# Nanobody replacements against a Halomarina CBS domain-containing protein

The target was a CBS domain-containing protein from Halomarina.

Target sequence: MALGELTSGAVVSVSPSTPVPTLAERMLAENVRCVVVTEQSRPVGVVTDRELALSLTDAFDVTALDAADLMDEAFAVVHTDACVRDVLQSMHRTASRRATVVDDARRLVGVVTLDQLVATVSRELVETIRAVGPPTQ

Starting nanobody, numbered sequentially along the chain: QVQLQESGGGLVQPGGSLRLSCAASGDINSDLRNGWYRQSPGKQRELVATIFKRGKTLHVYSVKGRFTISRENAKNAWYLQMNSLKPEDTGVYYCHALSRKGEESWGQGTQVTVSS

Co-folded model of the target and the binder:
């Protein structure tokens, strides 16, 4: 199963110099919980709502910060041809509930979440059970 | 849990300098930021300076231009260079680390006394 079929909706990407208030505005406007930081369309980091929230825990001016200051450079990356197992292993290694999906040129194609993977796998299991029919009693 | 140990505090005359060091027992590369706080007598603990993973630093206004935070990832350590010290800088200085998981670590504190 190709990961391109699992990635849906617009992926939100920003430059490393994007100010932190703009990250918050993009997350709200696009209804997303993370943004991918890219250089020349290639992912270099990820900023989640968790990092945004953590940046607000002290009395300093968050307008002096940009995406590069908060981004996690140890984010999960997989190729569009990766299987579900490879994606789950990448998420585990990075302790992440998300993976960025890239093409052969390492350009950002999308983001896949653990919730999307679980939902898809669960749906395929149900369809497989229906296709073979219940055991005869 | 990462353990933090401060050093470099002491007694100094106004206008003098001190350099505080914080050594972490574990890897700091996964930290979102590392910093220094202080607690003056009769006051609450306050931020002094912080440094982010990629080197951005923020200093509170009262120490800007006098204090400089720096970090050495290879040594799992960060520092506070304090120049032009004033009596109002007197207090207990704590190093602080915030991980990307939201875990906070604090040192035990080191006393800095600026006495005229």
């Amino acid at each position: 199963m190709a990961l391109g079929e699992l990635t849906s909706g617009a992926v939100v990407s920003v430059s490393p110099s994007t100010p932190v208030p703009t990250l918050a505005e993009r997350m709200l406007a696009e209804n997303v919980r993370c943004v991918v930081v890219t250089e020349q369309s290639r992912p270099v980091g990820v900023v989640t709502d968790r990092e945004l929230a953590l940046s607000l825990t002290d009395a300093f001016d968050v307008t002096a910060l940009d995406a590069a200051d908060l981004m996690d450079e140890a984010f999960a990356v997989v190729h569009t041809d990766a299987c579900v197992r490879d994606v789950l292993q990448s998420m585990h290694r990075t302790a992440s509930r998300r993976a960025t999906v890239v093409d052969d040129a390492r350009r950002l194609v999308g983001v896949v979440t653990l919730d999307q993977l679980v939902a898809t796998v669960s749906r395929e299991l149900v369809e497989t059970i229906r296709a073979v029919g219940p055991p005869t009693q | 849990q990462v353990q933090l140990q401060e050093s470099g505090g002491g007694l100094v005359q106004p206008g003098g300098s001190l350099r505080l060091s914080c050594a972490a027992s574990g890897d700091i590369n996964s930290d979102l930021r590392n910093g220094w706080y202080r607690q003056s007598p009769g006051k609450q603990r306050e931020l002094v300076a912080t440094i982010f993973k990629r080197g951005k630093t923020l200093h509170v206004y009262s120490v800007k231009g006098r204090f400089t935070i720096s970090r050495e990832n290879a040594k799992n350590a960060w520092y506070l260079q304090m120049n032009s010290l004033k009596p109002e800088d007197t207090g207990v200085y704590y190093c602080h680390a915030l991980s990307r998981k939201g875990e906070e670590s604090w040192g035990q504190g080191t006393q800095v006394t600026v006495s005229s």

All structures and binding effects here were computed, not measured in a laboratory.

## Step 1: S99D and G102A

The S99D/G102A variant was predicted to bind less strongly than the incumbent, here the starting design. In CDR3, Ser99 and Gly102 had only grazed the target's Leu54, with Gly102 also near its Arg50. Ala102 packed against Leu54, while Asp99 stayed marginal. Extra negative charge may have suited this acidic site poorly, but neither replacement was tested alone.

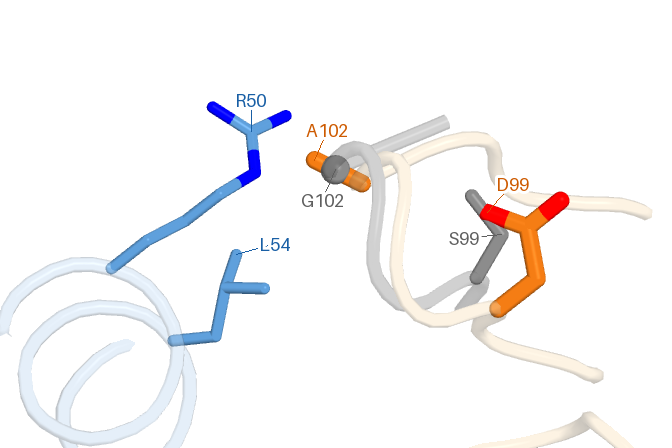
S99D and G102A near target Arg50 and Leu54, with old side chains gray, new ones orange and target residues blue. Here and below, any dashes link polar atoms that lie close in one sampled model; only those that persist from model to model count as bonds in the text.

## Step 2: K56H

On this prediction, K56H weakened binding. Lys56 in CDR2 had formed a salt bridge with target Asp69 and a hydrogen bond to the backbone of Ala64. Histidine hydrogen-bonded to Asp69 and packed against Leu65, but kept neither original bond, probably because it is shorter and mostly uncharged.

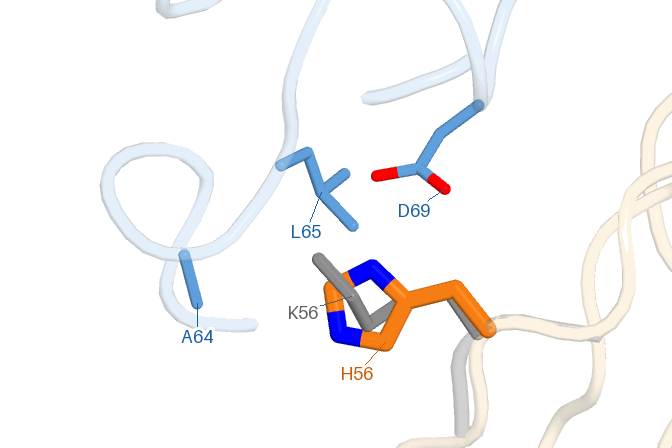
K56H beside target Ala64, Leu65 and Asp69.

## Step 3: R33Y and R54E

The binder with R33Y and R54E fell far below the incumbent in predicted binding, and no reliable complex emerged. Arg33 in CDR1 had paired with target Asp58, and Arg54 in CDR2 with target Glu73. Removing both positive charges and adding a negative one plausibly spoiled the match to these acids.

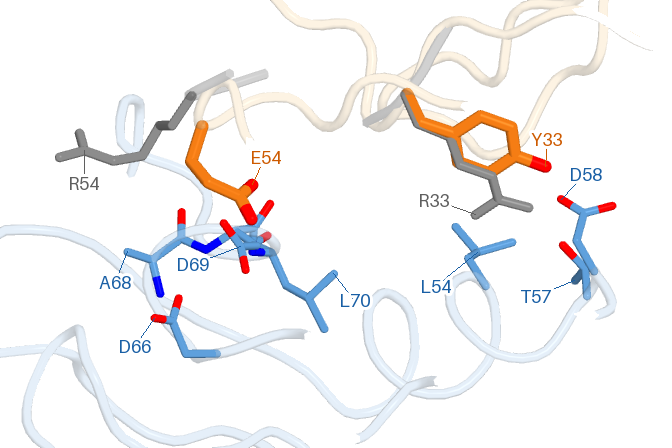
R33Y and R54E laid onto the earlier design's pose, near target Leu54, Thr57, Asp58 and Asp69.

## Step 4: K56I and L98D

Against the incumbent, K56I with L98D came out much weaker in the prediction. Its position on the target was too uncertain to read contacts from. Isoleucine could not supply Lys56's salt bridge, and aspartate put a charge where CDR3's Leu98 had packed against target Leu54. Either could have been responsible.

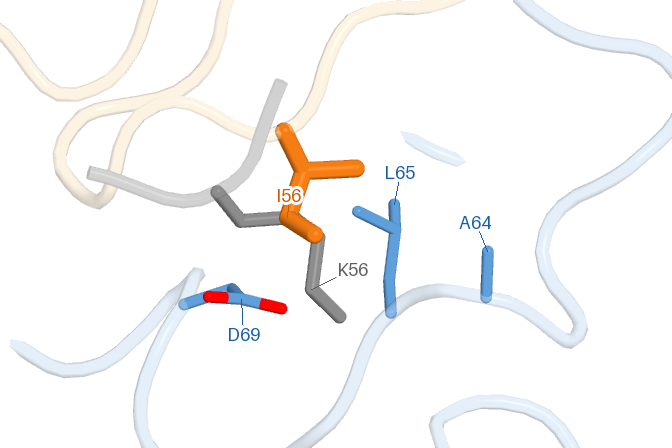
K56I with target Ala64, Leu65 and Asp69.

## Step 5: R54F

R54F was classed as strongly affinity-reducing in the model, with no dependable binding arrangement. The binder's Arg54 had lain against target Ala68 and Met71 while its charged tip reached Glu73. Phenylalanine offered bulk without charge, which suggests that packing alone was insufficient here.

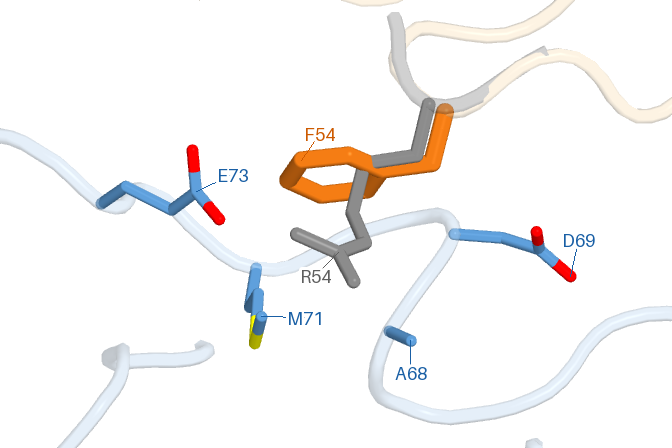
R54F near target Ala68, Met71 and Glu73.

## Step 6: F52L

The F52L variant appeared to bind far less strongly than the incumbent in the calculation, and could not be placed with confidence. Phe52 in CDR2 had sat against a hydrophobic patch formed by target Phe60, Leu65 and Leu70. Leucine is also hydrophobic, so the ring's size and flat shape probably mattered.

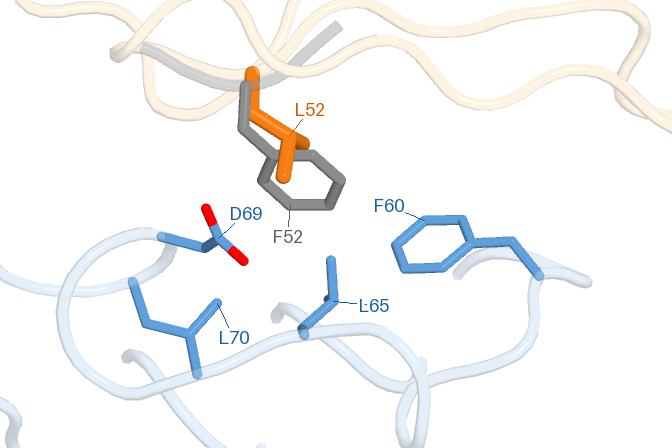
F52L among target Phe60, Leu65, Asp69 and Leu70.

## Step 7: F52P

F52P was predicted to make binding much weaker. Again no trustworthy complex was found. Proline would cover even less of the hydrophobic patch, and its constrained backbone may also have distorted CDR2.

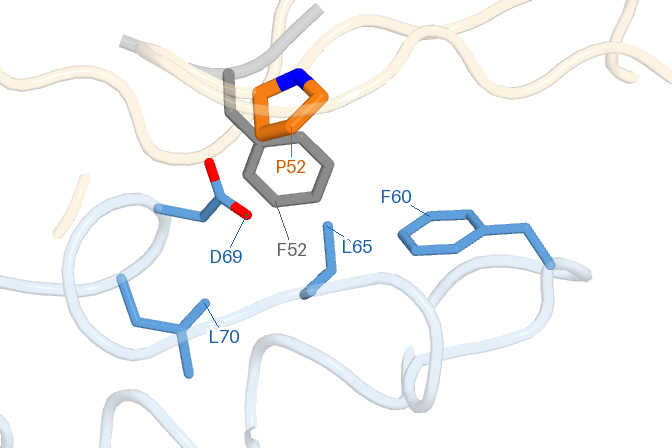
F52P facing target Phe60, Leu65, Asp69 and Leu70.

## Step 8: S99I

The binder with S99I underperformed the incumbent in the model. Ser99 had brushed target Leu54, whereas isoleucine made no lasting contact, and the nanobody shifted. Its Lys56 gained a salt bridge to target Asp66, but its Leu32 left target Leu54 and Leu70, and its Arg33 lost a hydrogen bond to the Leu54 backbone. The cost therefore seemed indirect.

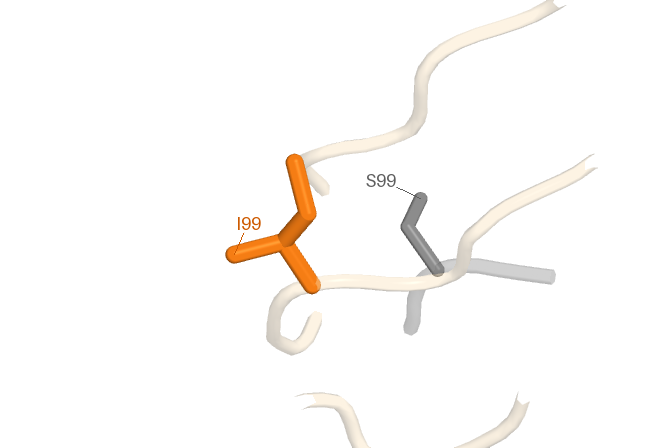
S99I, with no target residue close enough to draw.

## Step 9: R33M

R33M versus the incumbent gave weaker predicted binding. Besides pairing with target Asp58, the binder's Arg33 had hydrogen-bonded to Thr57 and the Leu54 backbone and packed against Phe60. Methionine kept only the packing, pointing to arginine's charged, hydrogen-bonding tip as the valuable part.

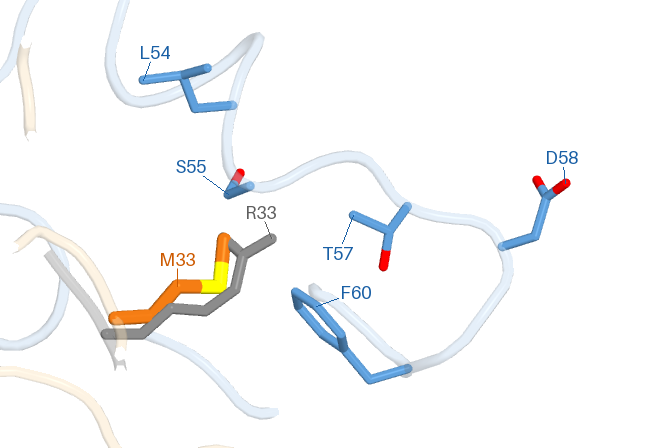
R33M with target Leu54, Thr57, Asp58 and Phe60.

## Step 10: R54K

The prediction classed R54K as affinity-reducing. Lysine preserved the salt bridge to target Glu73 but lost the packing against Ala68 and Met71. Taken with R54F, this suggested that the position benefited from both arginine's charge and its broader contact surface.

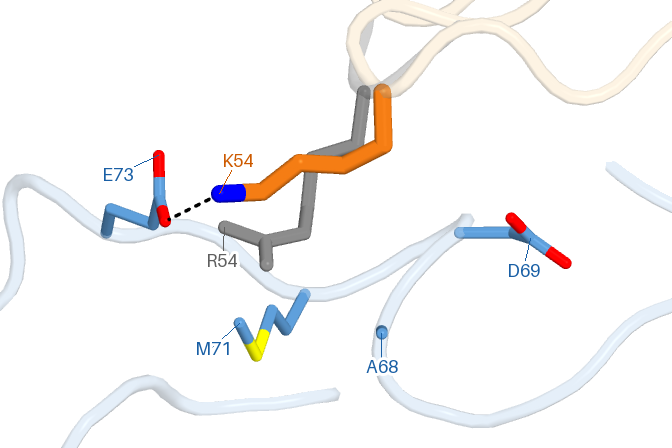
R54K beside target Ala68, Met71 and Glu73.

## Step 11: E104Q

The E104Q variant was predicted to bind about as strongly as the incumbent. Neither residue at this CDR3 position touched the target consistently, although the binder's Thr50 gained packing against target Phe60. Removing this charge brought no clear benefit, and the replacement was not kept.

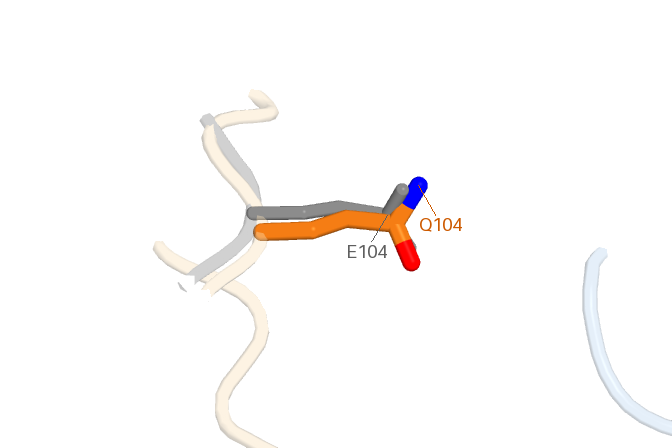
E104Q, with no target residue near enough to show.

## Step 12: R33V and S99N

On this prediction, R33V with S99N reduced binding. Like methionine, Val33 retained only the packing against target Phe60, while Asn99 grazed target Leu54 much as serine had. The binder's Leu32 and Phe52 also lost target Leu70, and its Arg100 lost a salt bridge to Asp72. This agreed with R33M, though Asn99 may have contributed.

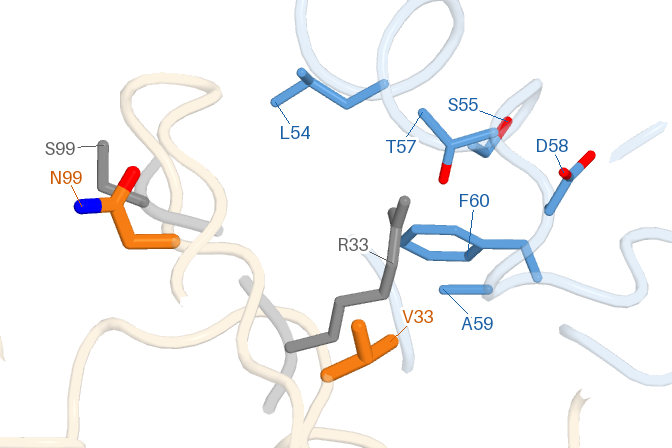
R33V and S99N near target Leu54, Thr57, Asp58 and Phe60.

## Step 13: N29S and L58S

The binder carrying N29S and L58S trailed the incumbent in computed binding. Position 29 in CDR1 made no regular contact either way. Leu58 in CDR2 had packed against target Phe60 and Leu65, but serine only skimmed Phe60 and Asp61, and the binder's Leu32 lost its packing too. Serine may have been too short, although its effect was not isolated.

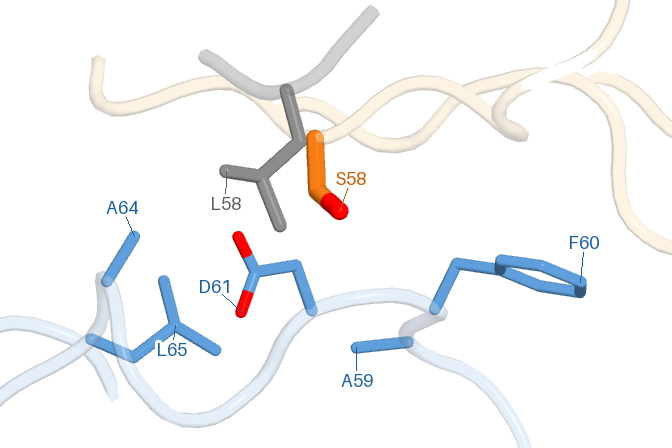
L58S near target Phe60, Asp61 and Leu65.

## Step 14: L58Q and R100H

Compared with the incumbent, L58Q with R100H was predicted to be stronger, and the pair was carried forward. Gln58 gave up leucine's contact with target Leu65 but packed against Phe60 and Asp61 and hydrogen-bonded to the Asp61 backbone. Glutamine's length and amide plausibly suited this loop's exposed backbone.

In CDR3, Arg100 had formed salt bridges with target Glu51 and Asp72. Histidine instead hydrogen-bonded to Glu51, while keeping a bond to the Met71 backbone and packing against Asp72. The binder's Lys56 also gained a salt bridge to target Asp66, and its Lys101 a bond to the Ala95 backbone. Neither replacement could be credited alone.

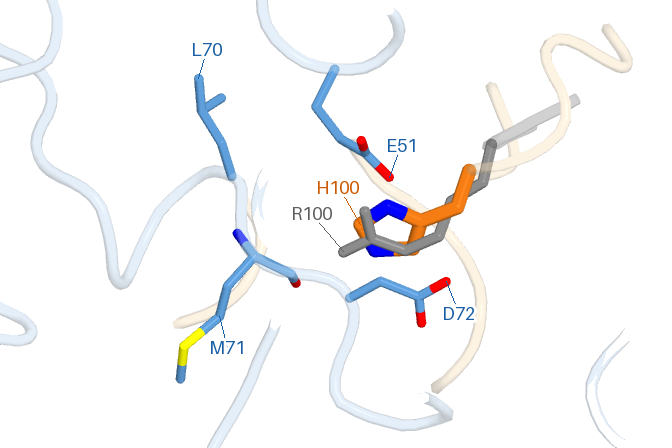
R100H with target Glu51, Leu70, Met71 and Asp72.

## Step 15: H100K

H100K was affinity-reducing in the model, relative to the new incumbent. Lysine lost histidine's hydrogen bonds to target Glu51 and the Met71 backbone, and only brushed Asp72 and Ala74. The binder's Arg33 lost contacts as well. Even among acids, well-placed hydrogen bonds apparently counted for more than positive charge alone.

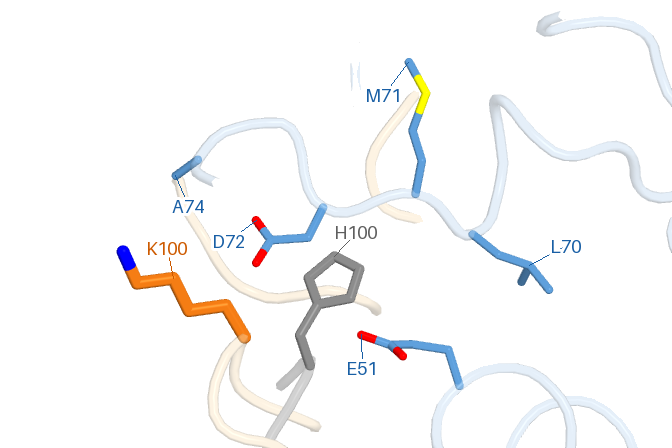
H100K near target Glu51, Met71, Asp72 and Ala74.

## Step 16: K53P

The K53P variant was predicted to bind more strongly than the incumbent and took its place. Lys53 in CDR2 had packed against target Asp69 and Glu73 and made a backbone-to-backbone hydrogen bond with Asp69. Proline kept only a glancing contact with Asp69, so the contacts did not explain the gain. It may have stiffened the loop in a useful shape.

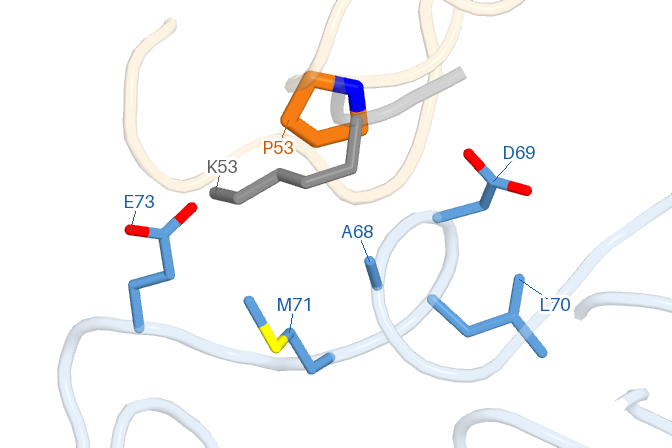
K53P beside target Asp69 and Glu73.

## Step 17: F52L with Pro53, Gln58 and His100 present

In this background, F52L was again expected to weaken binding, though less severely than before. The binder's Phe52 had packed against target Leu65, Asp69 and Leu70. Leucine touched Phe60, Leu65 and Asp69 but missed Leu70, and the binder's Lys101 lost its backbone hydrogen bond to target Arg50. The aromatic ring still seemed the better fit.

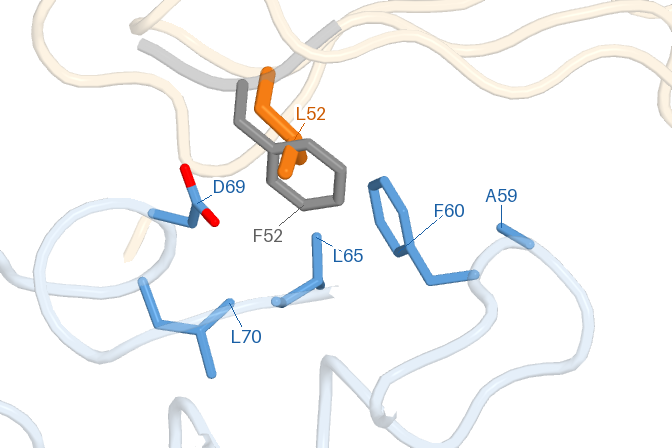
F52L with target Phe60, Leu65, Asp69 and Leu70.

## Step 18: L32W

The binder with L32W outperformed the incumbent in predicted binding, and the replacement was kept. Leu32 in CDR1 had packed against target Leu54 and Leu70, yet tryptophan made no persistent target contact. The binder's Asp31 gained a hydrogen bond to the backbone of target Glu73, while coming close to the like charges of Asp72 and Glu73. The binder's Arg33 lost its hydrogen bonds to target Leu54 and Thr57, and its Tyr37 lost one to Asp58. These changes suggested a rearranged interface but did not clearly account for the improvement.

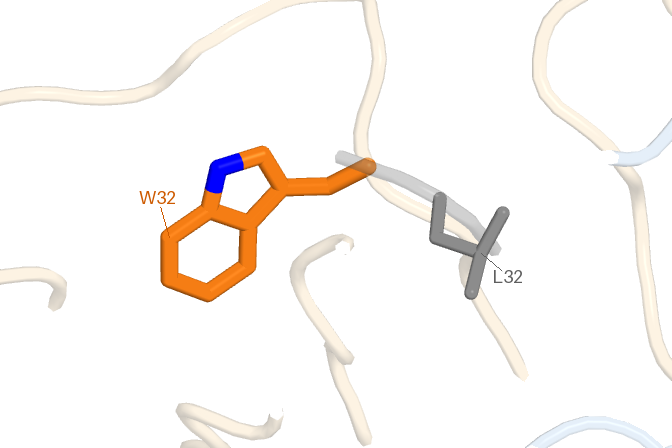
L32W, with the old binder laid onto the new pose and no target residue close enough to draw.

## The resulting design

The best design overall carried L32W, K53P, L58Q and R100H. It was predicted to bind far better than the starting nanobody, and its interface was modelled with confidence.

Final sequence: QVQLQESGGGLVQPGGSLRLSCAASGDINSDWRNGWYRQSPGKQRELVATIFPRGKTQHVYSVKGRFTISRENAKNAWYLQMNSLKPEDTGVYYCHALSHKGEESWGQGTQVTVSS

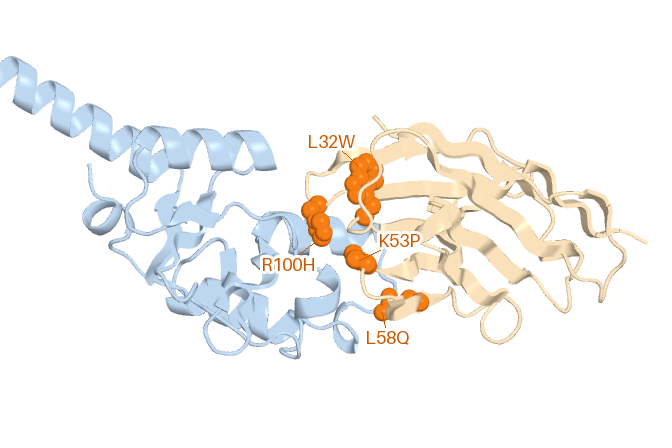
The whole final complex, with the target pale blue, the binder pale orange and side chains that differ from the start as orange spheres.

## What this target wants from a binder

The predictions favored specific partners for the target's acids, arranged around a hydrophobic patch. In the final model, the binder's Arg33 paired with target Glu51 and Asp58, its Arg54 with Glu73, its Lys56 with Asp69 and its Lys101 with Asp72. Long, positive side chains were preferred at 33, 54 and 56, with arginine ahead of lysine at 54.

At binder position 52, the predictions favored phenylalanine, which ended up against target Ala59, Leu65 and Leu70. Framework residues Leu47 and Val60 covered target Phe60. Glutamine at 58 and histidine at 100, introduced together, supplied hydrogen bonds to the target's loop backbone, with histidine also reaching Glu51. Proline at 53 and tryptophan at 32 helped despite little direct contact, possibly by shaping their loops.

The predictions argued against shrinking the binder's Phe52, removing positive charge at 33, 54 or 56, or putting lysine at 100. Every variant that replaced Ser99 or introduced an acid also fared worse in the model, although most of those carried a second replacement.